The surface covered by the binder lies on a bacterial ArsR family transcriptional regulator and takes in helices, strands and the loops that link them. It mixes charged and polar side chains with hydrophobic ones. The binder is an antibody Fv. All structures and effects on binding described here are computed rather than measured, and they may be mistaken.

Target sequence: MMDRSQVEKISKALADETRLMIFEAISGKAEMNCGEIVELRGITPATVSHHLKILQEAGLIECHRSGQFVYSSALRNTIKEYTRALSRMARGGKSSSSRRVSMRGH

Starting design: VH: DVQLVESGGGLVQPGGSRKLSCAASGFTFSSYEMHWVRQAPEMGLEWVAYISRSGLVTYYGDTVKGRFTISRDNPKNTLFLQMTSLRSEDTAMYYCARASPKGGSILGGMEYWGQGTSVTVSS VL: NIMLTQSPSSLAVSAGERVTMSCKSTQSLLLEFFEDDVLAWYQQKPGQSPKLLIYWASTRASGVPDRFTGSGSGTDFTLTINSVQPEDLAVYYCHQYYDPTTFGGGTKLEIK

Numbering is sequential along each chain. The prefixes H: and L: mark the binder's heavy and light chains, and residues without a prefix belong to the target. At the start, CDR-H2 faces E39 and the loop around G42, while CDR-H3 touches P45 and Q68 to V70. CDR-L1 lies between the S49 helix and the strands, and CDR-L3 meets T44 and A46. Each step modifies the running best and is compared with it.

## Step 1: CDR-H2 and CDR-H3

Four swaps come together: S to L at position H:52, R to Y at H:53, S to N at H:100 and P to Q at H:101. Predicted affinity is about the same, so the starting design remains the running best.

H:L52 rests against E39 where the serine made a hydrogen bond, and H:Y53 offers E39 a hydrogen bond in place of the arginine's salt bridge. H:N100 loses a marginal contact with Q68, which H:Q101 touches as the proline did. H:S105 gains contact with Q68 and F69, while L:Y55 and L:W56 let go of Q68. These gains and losses may cancel.

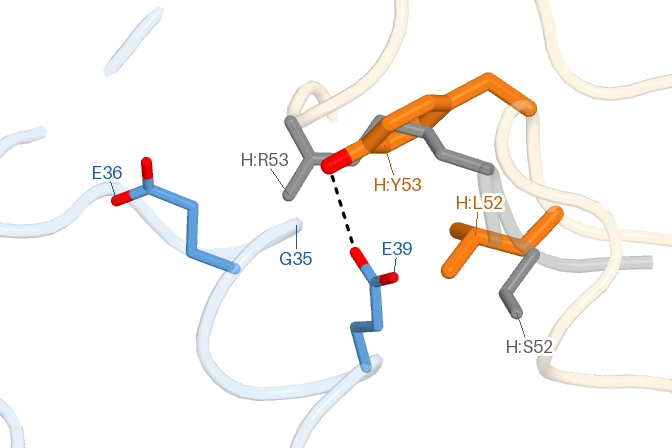
R to Y at H:53 and S to L at H:52 beside G35, E36 and E39, with old side chains in gray, new ones in orange and target residues in blue. These views use one predicted model apiece and draw its polar contacts as dashes; a bond that most other predictions lack is treated as absent in the text.

## Step 2: Three aromatics and a glycine

The swaps are Y to S at position H:59, G to D at H:104, F to T at L:33 and Y to H at L:98. Predicted affinity decreases sharply, and the set is dropped.

The variant has no reliable placement on the target, so only the old contacts offer clues. L:F33 lies against S49, L52, K53, Q56, I61 and C63, a partly hydrophobic site that a small, polar threonine would probably fill poorly. H:Y59 hydrogen-bonds to the backbone of G42 and I43, H:G104 grazes G35, and L:Y98 contacts A46. No swap can be blamed individually.

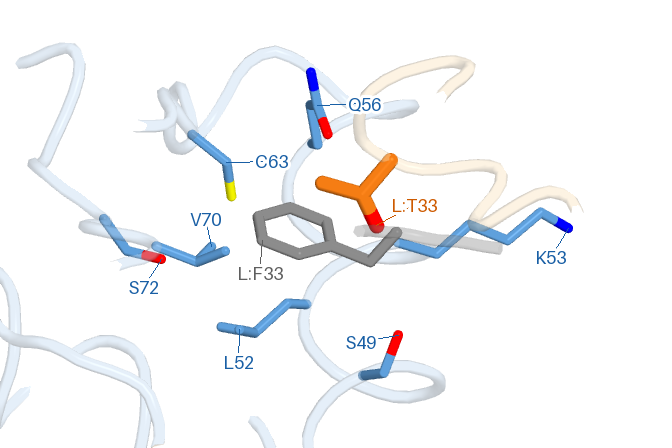
F to T at L:33, with S49, L52, K53, Q56, C63 and V70.

## Step 3: Leucines in CDR-H2 and CDR-L3

Replacing Y with L at position H:50 and D with L at L:99 is predicted to impair binding severely. Neither swap is kept.

H:Y50 only brushes V38, whereas L:D99 sits against T44 and A46 at the start of a helix, where an acidic side chain is often comfortable. Leucine may suit that polar spot less well, or losing the tyrosine may disturb the antibody's own packing. The complex is too uncertain to distinguish these possibilities.

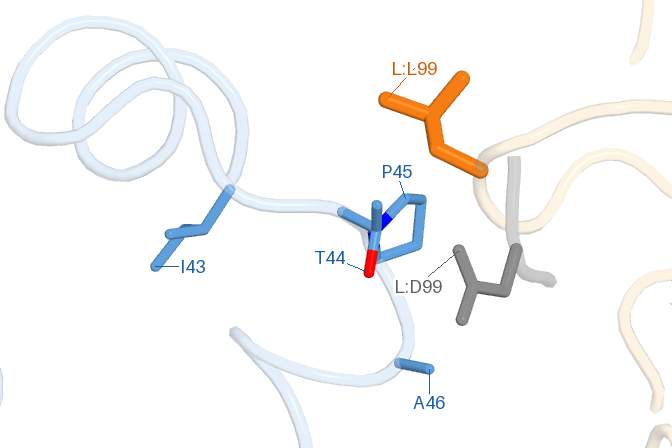
D to L at L:99 near T44, P45 and A46, with the variant laid onto the earlier design's pose.

## Step 4: Two smaller side chains

With I to S at position H:106 and F to L at L:33, the design is far inferior by the score and is set aside.

Again no dependable binding mode emerges. H:I106 normally covers the nonpolar ring of P45, which serine is too small to do well. Leucine keeps L:33 hydrophobic but lacks the broad, flat face of phenylalanine. Both designs that replace L:F33 fare badly, suggesting that the ring matters, although each also carries other changes.

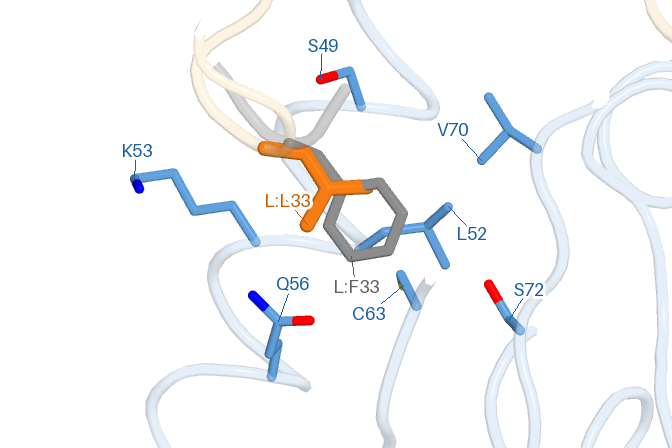
F to L at L:33, with S49, L52, K53, Q56, C63 and V70.

## Step 5: Charge and polarity in both chains

This step combines R to D at position H:53, P to L at H:101, L to Q at L:31 and D to Y at L:36. A large decrease in predicted affinity follows, and the running best stays.

The new contacts cannot be resolved. Before the swaps, H:R53 pairs with E39, H:P101 touches Q68, L:L31 lies on P45, A46 and S49, and L:D36 pairs with R65. The set therefore removes salt bridges, puts an acid where it could repel E39, and makes a nonpolar contact polar. Any of these could contribute.

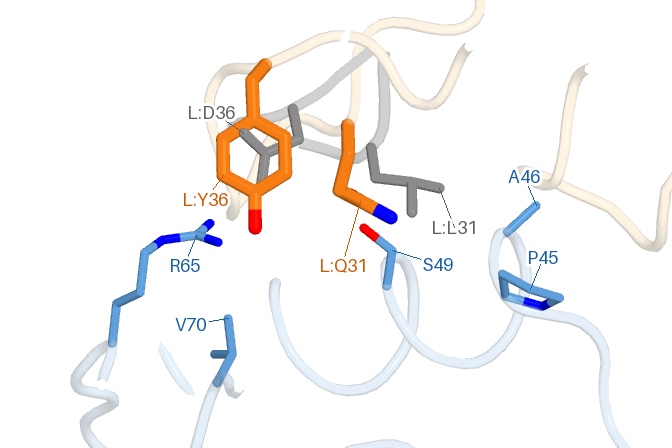
L to Q at L:31 and D to Y at L:36, laid onto the earlier design's pose beside P45, A46, S49, R65 and V70.

## Step 6: Position H:53

Swapping R to L at position H:53 leaves predicted affinity essentially unchanged, and the arginine stays.

The salt bridge and side-chain packing with E39 disappear, but the backbone hydrogen bond to it survives. Together with the tyrosine in step 1, this suggests that the positive charge adds little, perhaps because water competes for the ion pair.

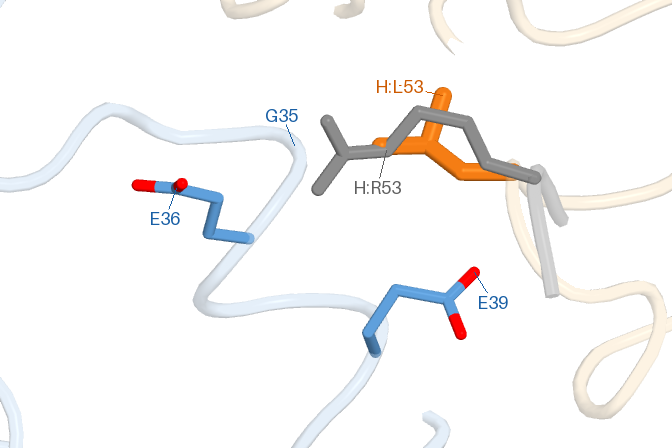
R to L at H:53 beside G35, E36 and E39.

## Step 7: Position L:31

On its own, L to Q at position L:31 is predicted to impair binding greatly. The leucine is retained.

The model can no longer place the binder with confidence. Leucine provides a branched, nonpolar surface against P45, A46 and S49, whereas a glutamine amide would probably be shielded from water there without good hydrogen-bond partners. This swap could be enough to account for step 5, which therefore says little about its other three.

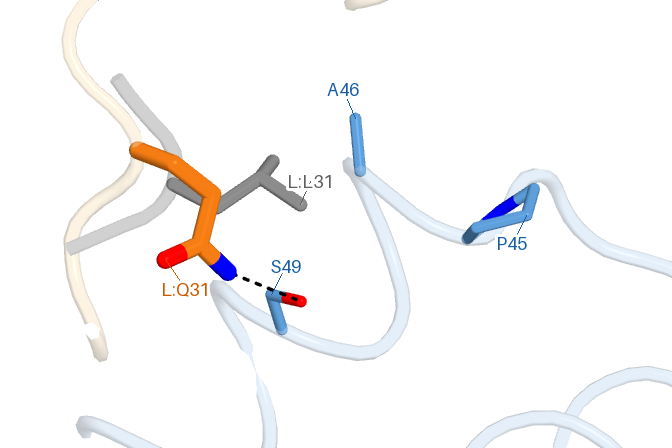
L to Q at L:31 beside P45, A46 and S49.

## Step 8: Position L:32

Predicted affinity decreases steeply with E to Y at position L:32, so the swap goes no further.

L:E32 hydrogen-bonds to S49 through its backbone and lays its side chain along K53. The tyrosine variant yields no trustworthy pose. A plausible reading is that the acid complements the nearby lysine, or that a bulky ring upsets the loop that presents L:L31 and L:F33.

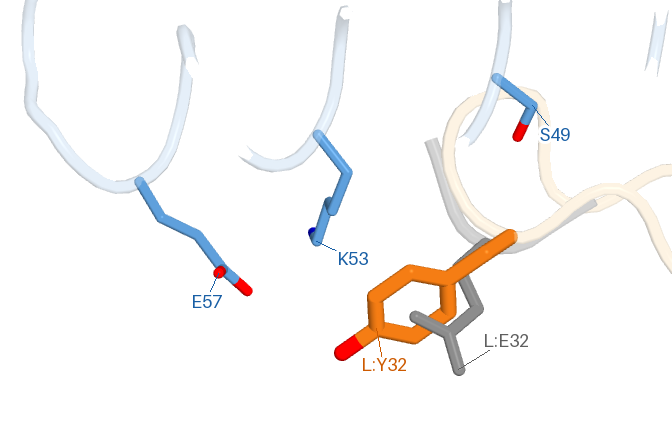
E to Y at L:32 beside S49, K53 and E57.

## Step 9: Position H:101

The swap P to F at position H:101 is predicted to improve binding, and this design becomes the running best.

Both residues lie against Q68, but phenylalanine offers a larger face to the glutamine. Elsewhere, H:S105 reaches F69 and L:F33 reaches C34, while L:Y55 loses its hydrogen bond to Q68. Glutamine at H:101 brought no net gain in step 1, albeit alongside other swaps, so the benefit may come from the ring rather than simply from removing proline.

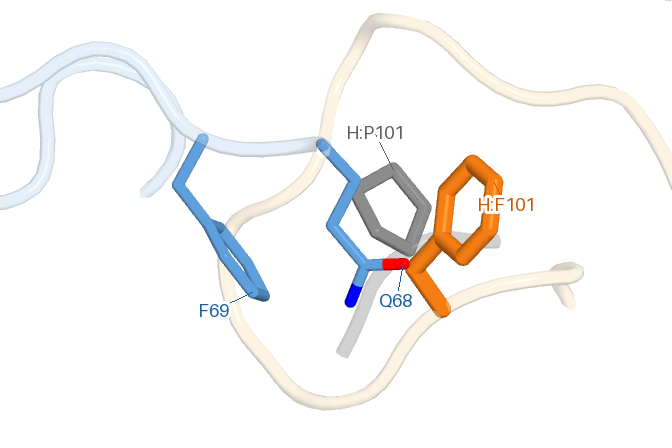
P to F at H:101 beside Q68 and F69.

## Step 10: Position L:36

With D to Q at position L:36, predicted affinity increases. The glutamine joins H:F101 in the running best.

The salt bridge to R65 becomes a neutral hydrogen bond. Meanwhile H:I106 leaves G35, settles against Q68 and V70, and forms a backbone-to-backbone hydrogen bond with Q68. Glutamine is longer than aspartate and cheaper to remove from water, which may let the loops seat better on the strands.

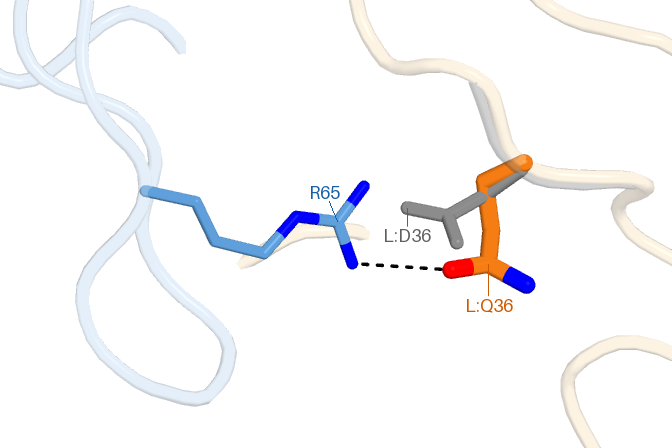
D to Q at L:36 beside R65.

## Step 11: Position L:98

The design with Y to H at position L:98 is about level by the score, and the swap is not adopted.

Histidine preserves both the packing on A46 and the hydrogen bond between the two backbones. In this background, either ring appears adequate.

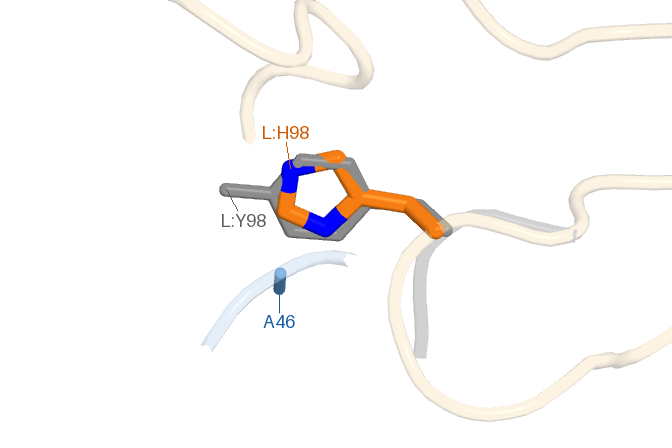
Y to H at L:98 beside A46.

## Step 12: CDR-H2, CDR-L2 and CDR-L3

The swaps are L to D at position H:56, Y to T at H:59, W to F at L:56 and Y to V at L:97. Together they are predicted to improve binding, and all four are carried forward.

H:T59 gives up the tyrosine's hydrogen bonds to the backbone of G42 to T44 and simply rests on G42. L:F56 lies against Q68, which the tryptophan by now only skims. H:56 has no lasting target contact in either form, and L:97 stays marginal to P45. New contacts join H:F101 to F69, L:F34 to G35 and H:E33 to E39, while H:G104 and H:S105 lose some of theirs. Smaller side chains may allow a closer fit, but the credit belongs to the set.

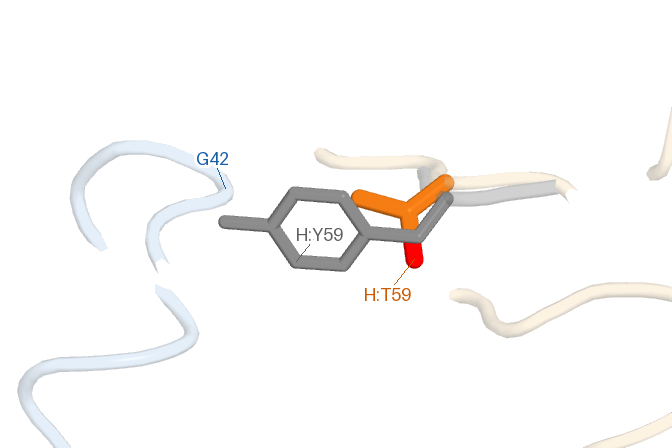
Y to T at H:59 beside G42, with the old binder laid onto the new pose.

## Step 13: Positions L:59 and L:98

Pairing T to D at position L:59 with Y to H at L:98 gives a design that is inferior by the score. The running best is unchanged.

L:59 makes no consistent contact with the target before or after, and L:H98 keeps the tyrosine's interactions with A46. H:T59 slips off G42 as L:L31 gains contact with A46. These small shifts do not clearly explain the decline.

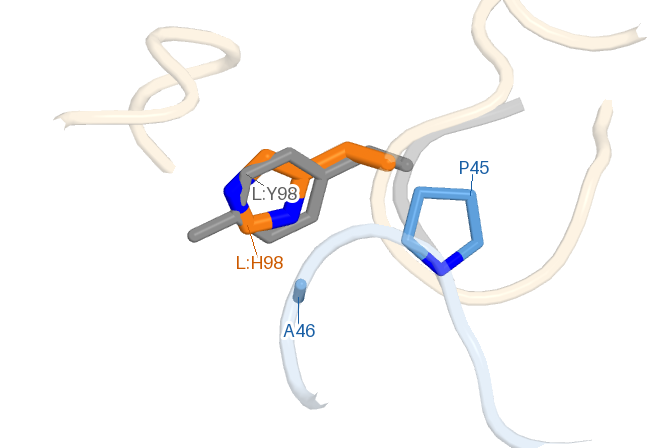
Y to H at L:98 beside P45 and A46.

## Step 14: Position L:98 in the current background

Y to H at position L:98, now alone, is predicted to impair binding substantially, and the tyrosine stays.

The interactions with A46 persist and L:L31 again gains contact there, so the contacts do not account for the loss. Because the same swap is neutral in step 11, its cost seems to depend on the changes from step 12, possibly the neighbouring L:V97. The milder decline in step 13 hints that L:D59 offsets part of it.

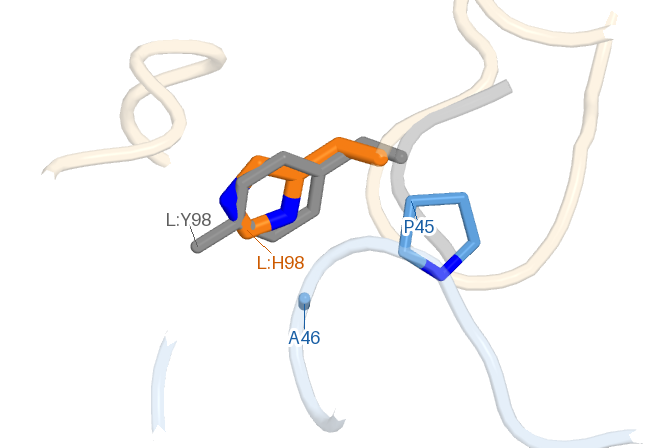
The single swap Y to H at L:98, with P45 and A46.

## Step 15: Positions H:33 and H:99

With E to A at position H:33 and A to I at H:99, predicted affinity increases, and both swaps are kept.

H:E33 holds a negative charge close to E39. Alanine removes that charge and scarcely reaches the target, which plausibly relieves repulsion. H:99 has no regular target contact in either form, but isoleucine could brace CDR-H3, where H:G104 gains a backbone hydrogen bond to E36, H:S105 meets G35 and H:I106 meets P45. The two contributions cannot be separated.

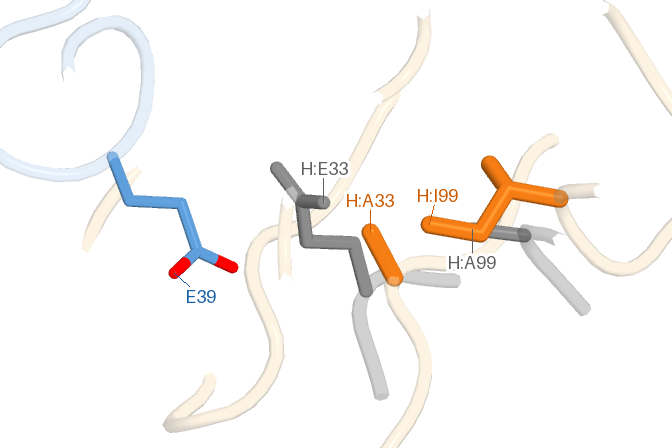
E to A at H:33 and A to I at H:99, with E39.

## The resulting design and what the target favors

The design from step 15 is the best overall. It is far superior to the start by the score, and its interface is modelled with confidence. It carries the new residues H:A33, H:D56, H:T59, H:I99, H:F101, L:Q36, L:F56 and L:V97.

Final design: VH: DVQLVESGGGLVQPGGSRKLSCAASGFTFSSYAMHWVRQAPEMGLEWVAYISRSGDVTTYGDTVKGRFTISRDNPKNTLFLQMTSLRSEDTAMYYCARISFKGGSILGGMEYWGQGTSVTVSS VL: NIMLTQSPSSLAVSAGERVTMSCKSTQSLLLEFFEQDVLAWYQQKPGQSPKLLIYFASTRASGVPDRFTGSGSGTDFTLTINSVQPEDLAVYYCHQVYDPTTFGGGTKLEIK

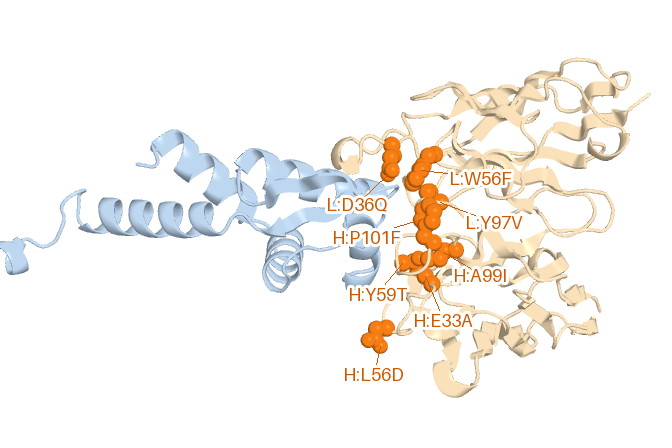
The whole final complex, with the target in pale blue, the binder in pale orange and side chains that differ from the start as orange spheres.

The predictions favor an interface centred on CDR-L1. Single swaps support keeping a nonpolar leucine at L:31 against P45 and S49, and glutamate at L:32 on the same helix. L:F33 and L:F34 fill the region around C34, L52 and V70, so aromatic rings seem appropriate, although the first is changed only in combinations and the second never. Similarly indirect evidence supports a hydrophobic H:I106 on P45 and L:D99 beside T44 and A46.

Toward the strands, the predictions prefer phenylalanine at H:101 against Q68 and F69, and a neutral glutamine at L:36, which ends up hydrogen-bonded to the Q68 backbone. Tyrosine is the safer ring at L:98. Around E39, H:53 accepts uncharged side chains, and a small neutral residue at H:33 appears preferable to an acid.

The changes to avoid are a polar amide at L:31, tyrosine at L:32, probably a smaller side chain at L:33, and probably negative charge close to E39. A swap that looks harmless in one background also needs checking again once its neighbours change.